# Designing a minibinder against LmbU

The target is LmbU, a protein from Actinomycetes, and the sequence used may be a single domain of it. Its binding site spans helices and loops, mixing nonpolar and charged side chains.

Target sequence: MAYAQWERAGRKLAHISSSSTWCLGDWLVYGEKSYADRYRVAVEAVGLDYQTLRNYAWVCRRFVPERRRRELSFQHHAEVASLGDAEQDRWLDLATEHQWSRNKLRERVRGHRARPVTRGSDRELVPGVRARAEQMQRWALAAARSEASLVEWASRTLDQAAEMALAQPNRLAEEPEAQPAAE

Starting binder, 72 residues: SDDEEFARMTLEQLQEKFKSLRKKLAKMQANLIEMAGNPDVSDEKFLRYAKAFAKAEKRAKKVMKEIARRLQ

Here is the predicted structure of the unmutated complex.
Amino acid sequence: MAYAQWERAGRKLAHISSSSTWCLGDWLVYGEKSYADRYRVAVEAVGLDYQTLRNYAWVCRRFVPERRRRELSFQHHAEVASLGDAEQDRWLDLATEHQWSRNKLRERVRGHRARPVTRGSDRELVPGVRARAEQMQRWALAAARSEASLVEWASRTLDQAAEMALAQPNRLAEEPEAQPAAE
Amino acid sequence: SDDEEFARMTLEQLQEKFKSLRKKLAKMQANLIEMAGNPDVSDEKFLRYAKAFAKAEKRAKKVMKEIARRLQ
């Protein structure tokens, strides 16, 4: 596309409604790649803040057109844009399936990283347990599918596993009186 | 209406419609950018196409909303 055509496109795209966000982002990606420093003059003519347009372009680079969920907003994509492609797809599929708002998606994505409020009555679930980043992501996604916070999901899951373990027949005792403190 | 149309479709028909609409929307965005830069395209023609694109986006949202409703 010739520079004059590209500059014309930017001005027209800026005058249509907010549904043009993907268009403006792709327009800027093309211009930055195609016109060296000349694109800066045209960006000023668009009438939008340059930092805003750079944010659009960054999200557009993260999502090829085939991966864009047009049934969701641009802002839904922005919330997950820093994640790997597979995680982006999983979160966006969940948001579509459950009809989440952008704010709800943000809450679910960030909730797996929320720190618990520690008060005198609160306790860690399991002291010293660490998870790899990939484990944490899988656990957050599993919790979201169950419509639970990560903490709630983990607590239930551990409790269920304990119930199953305790339902197995006990080998007669190695220590039959072992745990009054287990109460 | 769109809602009545989609309510009459099977789940398989809705899924195929959704796939078709996603492909159509990707092509429409590319066309919209090209039209915006083309001096031979009148402002009126450009704005009509922009409205058609917005309408197609709304249709895709409605189709996916109906698919989600059926899978609950």
């Amino acid at each position: 596309m010739a520079y004059a055509q590209w500059e014309r496109a930017g001005r027209k795209l800026a005058h249509i409604s907010s549904s043009s966000t993907w268009c403006l982002g792709d327009w800027l990606v093309y211009g930055e790649k195609s016109y060296a420093d000349r694109y800066r003059v045209a960006v000023e003519a668009v009438g939008l803040d340059y930092q805003t347009l750079r944010n659009y372009a960054w999200v557009c680079r993260r999502f090829v057109p085939e991966r864009r969920r047009r049934e969701l907003s641009f802002q839904h994509h922005a919330e997950v844009a820093s994640l790997g492609d597979a995680e982006q797809d999983r979160w966006l599929d969940l948001a579509t399936e459950h009809q989440w708002s952008r704010n709800k998606l943000r809450e679910r994505v960030r909730g797996h990283r929320a720190r618990p409020v520690t008060r005198g009555s609160d306790r860690e679930l399991v002291p010293g347990v660490r998870a790899r980043a990939e484990q944490m992501q899988r656990w957050a996604l599993a919790a979201a599918r169950s419509e639970a916070s990560l903490v709630e999901w983990a607590s239930r899951t551990l409790d269920q596993a304990a119930e199953m373990a305790l339902a197995q027949p006990n080998r007669l005792a190695e220590e039959p009186e072992a745990q009054p403190a287990a109460e | 209406s769109d809602d009545e149309e989609f309510a009459r479709m099977t789940l398989e028909q809705l899924q195929e419609k959704f796939k078709s609409l996603r492909k159509k929307l990707a092509k429409m965005q590319a066309n919209l950018i090209e039209m915006a830069g083309n001096p031979d395209v009148s402002d009126e023609k450009f704005l009509r196409y922009a409205k058609a694109f917005a309408k197609a986006e709304k249709r895709a949202k409605k189709v996916m909303k109906e698919i989600a409703r059926r899978l609950q």

The binder meets the site with helices 2 and 3. All structures and outcomes here are computed predictions, untested by experiment. Each trial mutates the parent sequence, meaning the best binder so far, and is compared with it.

## Trial 1: K61->A and A68->R

What do K61->A and A68->R do in helix 3? They are predicted to weaken binding greatly. Binder K61 lies against target E71 and binder A68 against target Q99, but the variant cannot be placed reliably, and neither mutation can be blamed alone.

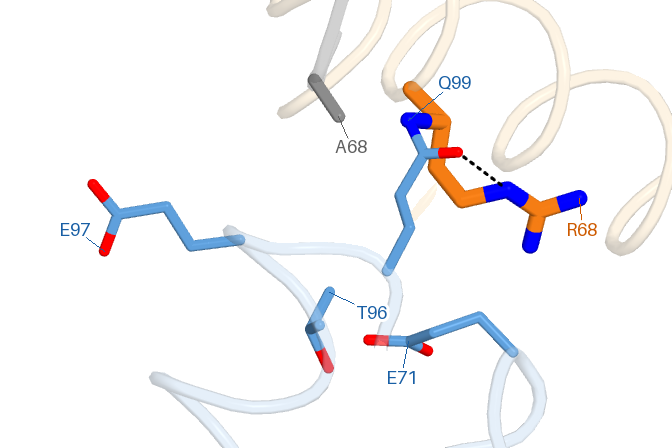
A68->R, with the old side chain gray, the new one orange, and target E71, T96, E97 and Q99 blue. Dashes in these pictures mark polar contacts in a single prediction; a bond that most other predictions lack is treated as absent in the text.

## Trial 2: R22->Y and K61->T

How does R22->Y fare alongside K61->T? The pair is predicted to be very harmful. Tyrosine removes a positive charge near target R69, while threonine replaces the lysine touching target E71, and no dependable arrangement emerges. Losing binder K61 is common to both trials so far, though neither isolates it.

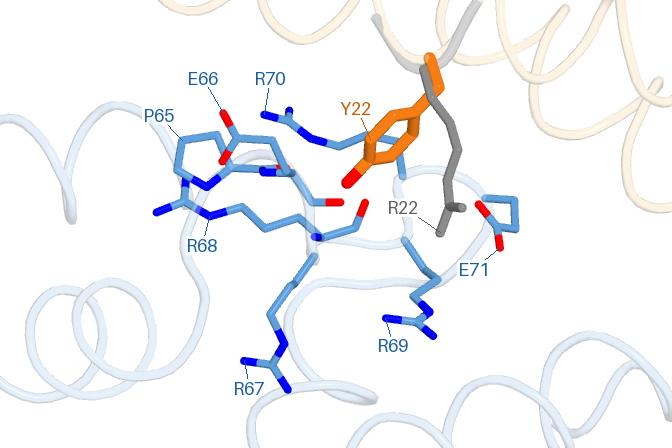
R22->Y overlaid on the parent's pose, near target E66, R69 and R70.

## Trial 3: A26->I and A68->V

What follows from A26->I and A68->V? A large strengthening of binding is predicted. In helix 2, alanine only grazes target P65, whereas isoleucine rests against P65 and E66. In helix 3, valine trades target Q99 for T96 and E97. Binder R22 also gains a hydrogen bond to the target's E66 backbone. The branched side chains probably fill space that alanine leaves empty. Both mutations enter the parent sequence.

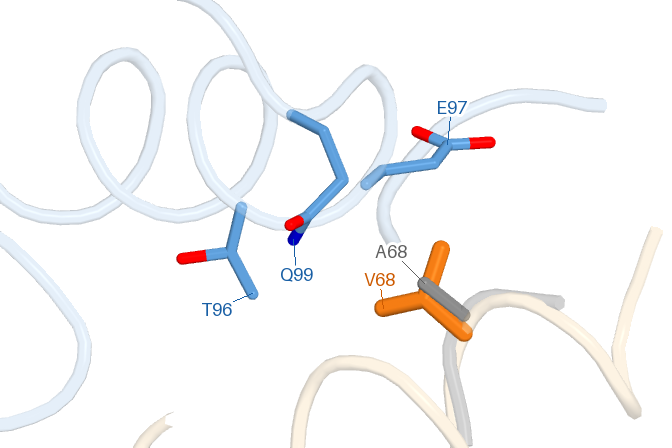
A68->V beside target T96, E97 and Q99.

## Trial 4: M64->L

How does the complex respond to M64->L? The mutation is predicted to destabilize it sharply. Leucine touches target E71 and T96 as methionine does, but binder V68 loses T96. Methionine's longer, flexible chain may let this end of helix 3 settle better.

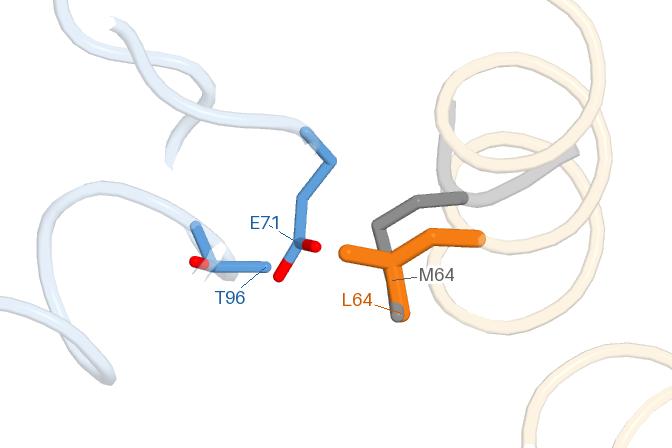
M64->L beside target E71 and T96.

## Trial 5: F46->M and A50->R

What comes of F46->M with A50->R? The combination is computed to be highly unfavorable. The original helix 3 residues cover target I16, with binder F46 also reaching target K12, while the variant has no trustworthy placement. Losing the ring or adding a bulky charge could spoil this largely nonpolar contact.

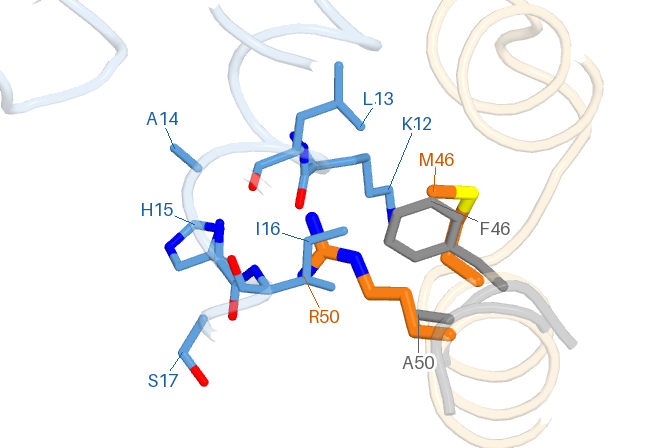
F46->M and A50->R overlaid on the parent's pose, near target K12, L13 and I16.

## Trial 6: R22->V

What is the effect of R22->V in helix 2? Binding is predicted to weaken markedly. Valine touches target R70 but cannot make arginine's hydrogen bond to the target's E66 backbone. Binder Q29 and E57 also lose their polar links to R70. These losses apparently outweigh any relief from repulsion by target R69.

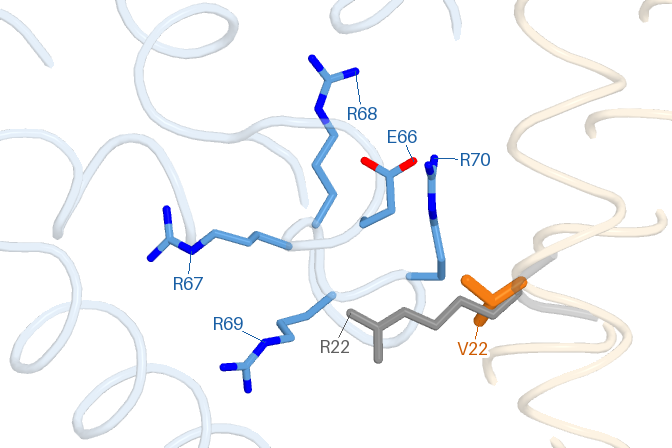
R22->V near target E66, R69 and R70.

## Trial 7: A36->Q

Does A36->Q change the outlook? It is predicted to be very harmful. The alanine nestles against target A9, K12 and L13, and with glutamine the binder's position becomes uncertain. A longer side chain probably lacks room.

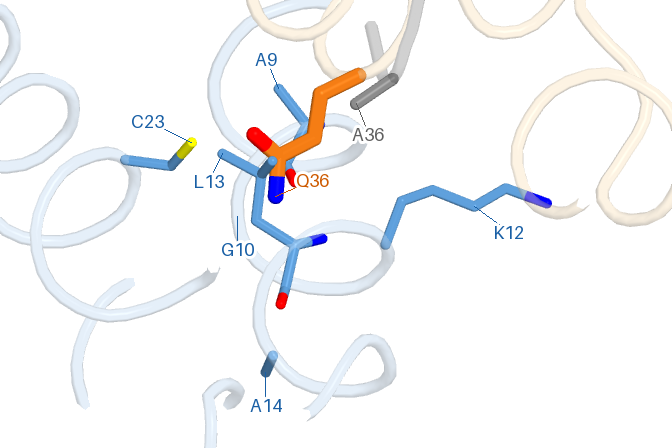
A36->Q overlaid on the parent's pose, near target A9, K12 and L13.

## Trial 8: L32->K

What happens with L32->K in helix 2? It is predicted to destabilize the complex severely. Leucine only brushes target L13, I16 and C23, while lysine sits against C23. The contacts alone do not explain the result, though a charge in these nonpolar surroundings may be costly.

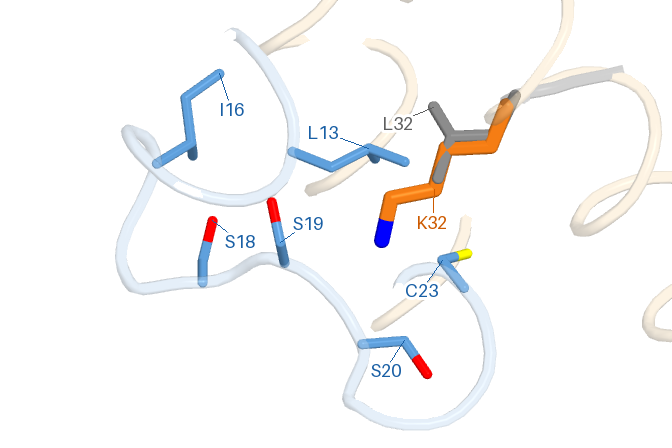
L32->K among target L13, I16 and C23.

## Trial 9: I33->N

How does I33->N compare with the parent sequence? It is computed to be strongly unfavorable. Asparagine keeps the contact with target C23 and hydrogen-bonds to its backbone, and binder L32 now meets C23 too. However, binder E57 loses its salt bridge to target R70. The new bond seems a poor exchange for that bridge and isoleucine's nonpolar surface.

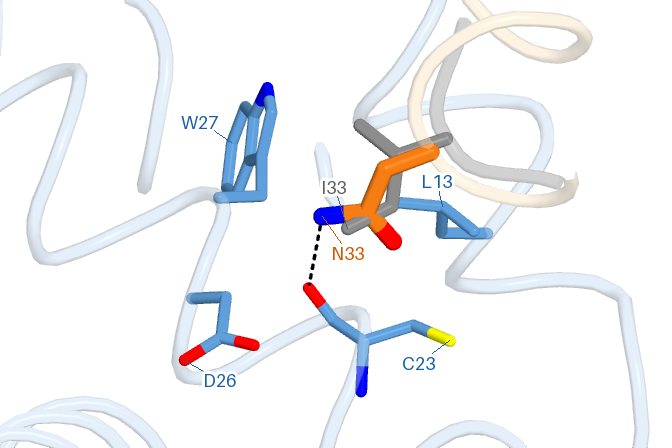
I33->N near target C23, D26 and W27.

## Trial 10: D43->W and E57->W

What do D43->W and E57->W bring to helix 3? Together they are predicted to weaken binding greatly. Binder D43 forms a salt bridge with target K12, as does binder E57 with target R70. Tryptophan can supply neither, which may be why the variant finds no convincing fit.

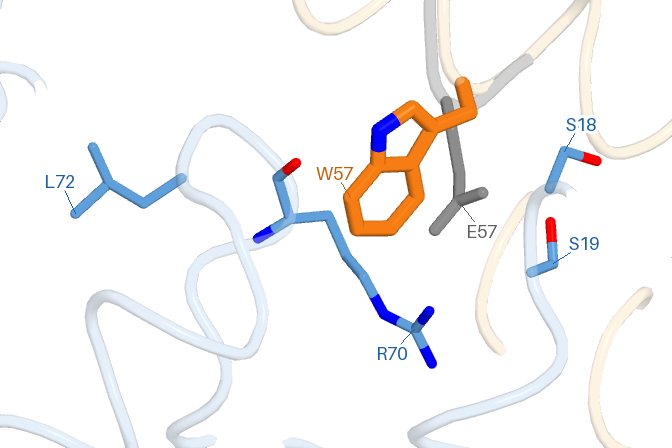
E57->W overlaid on the parent's pose, near target S18, S19, R70 and L72.

## Trial 11: Q29->N and A36->L

Where does pairing Q29->N with A36->L lead? The pair is predicted to be very harmful, leaving the binding arrangement unresolved. In the parent sequence, Q29 hydrogen-bonds to target D26 and R70, and A36 fits against target A9, K12 and L13. Shortening the first or enlarging the second could be responsible.

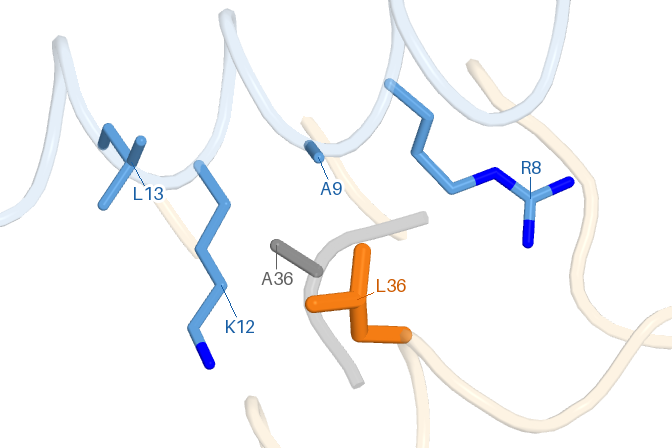
A36->L near target R8, A9, K12 and L13.

## Trial 12: F18->V

What does F18->V do in helix 2? It is predicted to be harmless, with no clear gain. Valine gives up phenylalanine's contact with target E71, while binder R22 exchanges its bond to the target's E66 backbone for a salt bridge with E71. These changes may cancel, and the parent sequence stays.

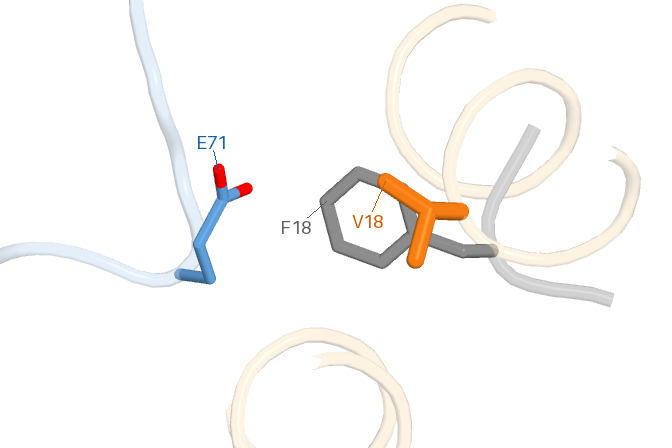
F18->V with target E71.

## Trial 13: E57->D

Does E57->D make a difference? It is computed to be highly unfavorable. Aspartate keeps the salt bridge to target R70, and binder K61 gains a bond to that arginine's backbone, but binder Q29 loses its hydrogen bond to it. The shorter acid may hold R70 in a less suitable position.

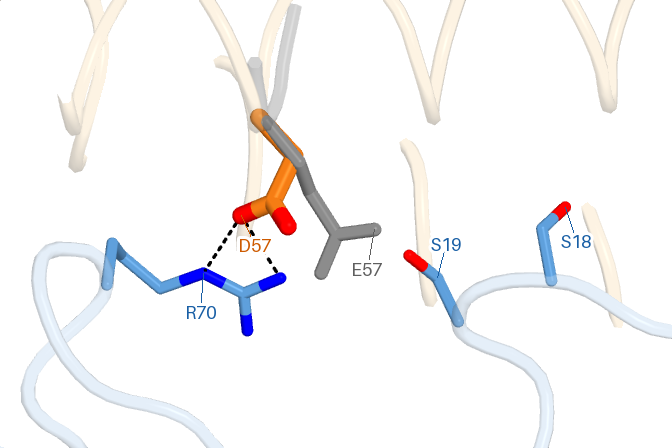
E57->D near target S18, S19 and R70.

## Trial 14: L25->F

How is L25->F received in helix 2? Predicted binding is essentially unchanged. Either side chain lies against target R70. Binder F53 and E57 gain packing with R70, and binder L32 with target L13, yet these additions bring no evident benefit. The parent sequence keeps leucine.

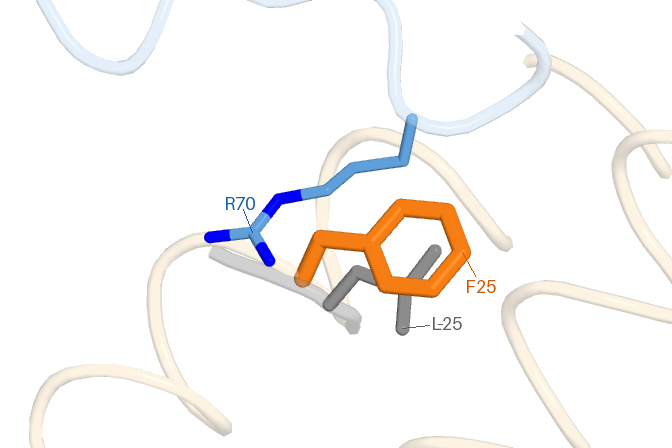
L25->F beside target R70.

## Trial 15: Q29->N

What does Q29->N do alone? It is predicted to be helpful. Asparagine retains the hydrogen bonds to target D26 and R70 while shedding glutamine's packing against target W22 and C23. Binder L32 now meets target L13 and C23, and binder F53 meets target R70, suggesting that the shorter amide lets its neighbors settle in. The mutation joins the parent sequence, and its result implicates A36->L in trial 11.

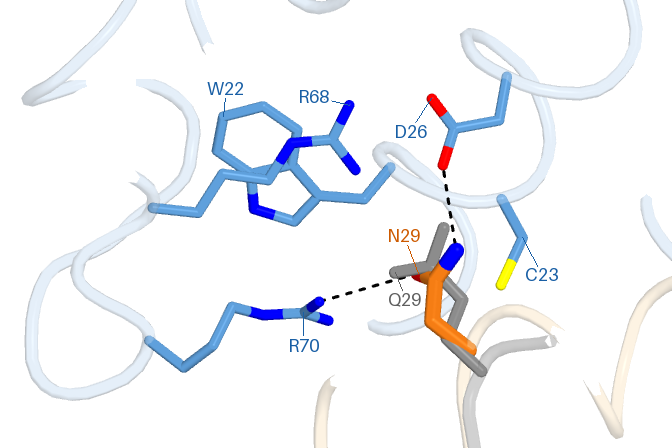
Q29->N among target W22, C23, D26 and R70.

## Trial 16: G37->N and P39->N

What about G37->N and P39->N, where helix 2 runs into a loop? They are predicted to destabilize the complex greatly. The original residues merely skim the target around Q5 and R8, and the variant has no reliable placement. Glycine and proline have unusual backbone preferences, so replacing them may distort the turn.

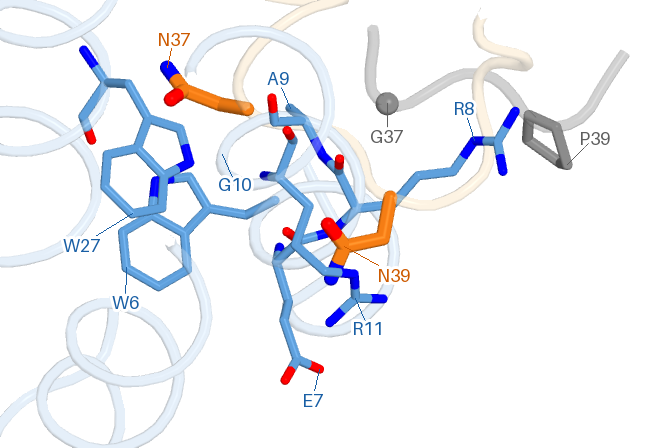
G37->N and P39->N overlaid on the parent's pose, near target R8 and A9.

## Trial 17: F18->L and F53->M

How do F18->L and F53->M fare together? They are predicted to stabilize the complex. Leucine preserves the contact with target E71, while methionine only skims target S20, C23 and R70, loosening phenylalanine's contact with R70. Binder R22 gains a salt bridge to target E71, and target R8 gains a hydrogen bond to binder G37's backbone and packing with binder P39. Binder V68 loses target E97. A small shift of the whole binder may explain the gain, which belongs to the pair. Both are carried forward.

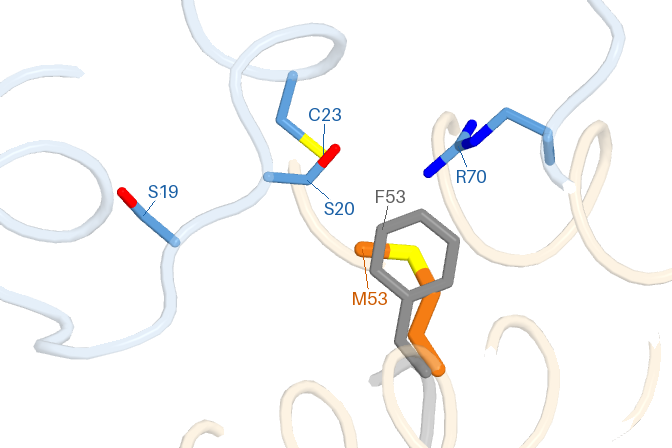
F53->M near target S20, C23 and R70.

## The final design

The best design carries F18->L, A26->I, Q29->N, F53->M and A68->V, and is predicted to bind far better than the start.

Final sequence: SDDEEFARMTLEQLQEKLKSLRKKLIKMNANLIEMAGNPDVSDEKFLRYAKAMAKAEKRAKKVMKEIVRRLQ

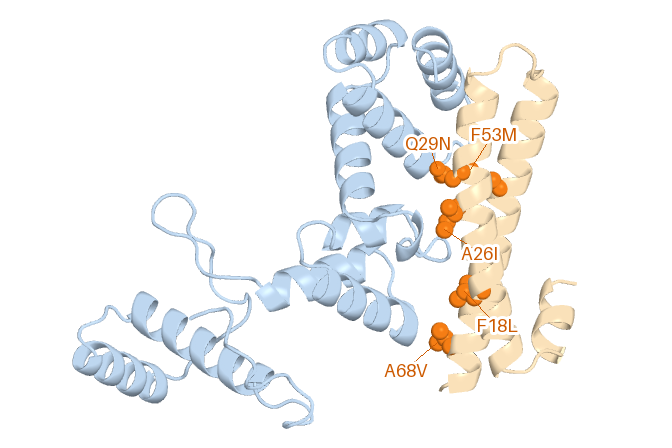
The final complex, with the target pale blue, the binder pale orange and side chains that differ from the start as orange spheres.

## What LmbU wants from a binder

Around target R70, the predictions favor polar side chains of particular lengths: asparagine at binder position 29, which also reaches target D26, and glutamate at binder position 57. Leucine or phenylalanine at binder position 25 supplies packing there. Arginine is preferred at binder position 22 despite nearby target R69.

Nonpolar binder residues carry much of the rest. L32, I33, A36 and F46 cover the patch around target L13, I16 and C23. Binder I26 meets target P65 and E66, and binder M64 and V68 meet target T96. Binder position 18 tolerates smaller nonpolar side chains.

On the binder, the predictions disfavor enlarging A36, putting lysine at 32 or asparagine at 33, and even the conservative M64->L and E57->D. They also favor keeping G37, P39, D43, F46, A50 and K61, although that evidence comes only from paired mutations.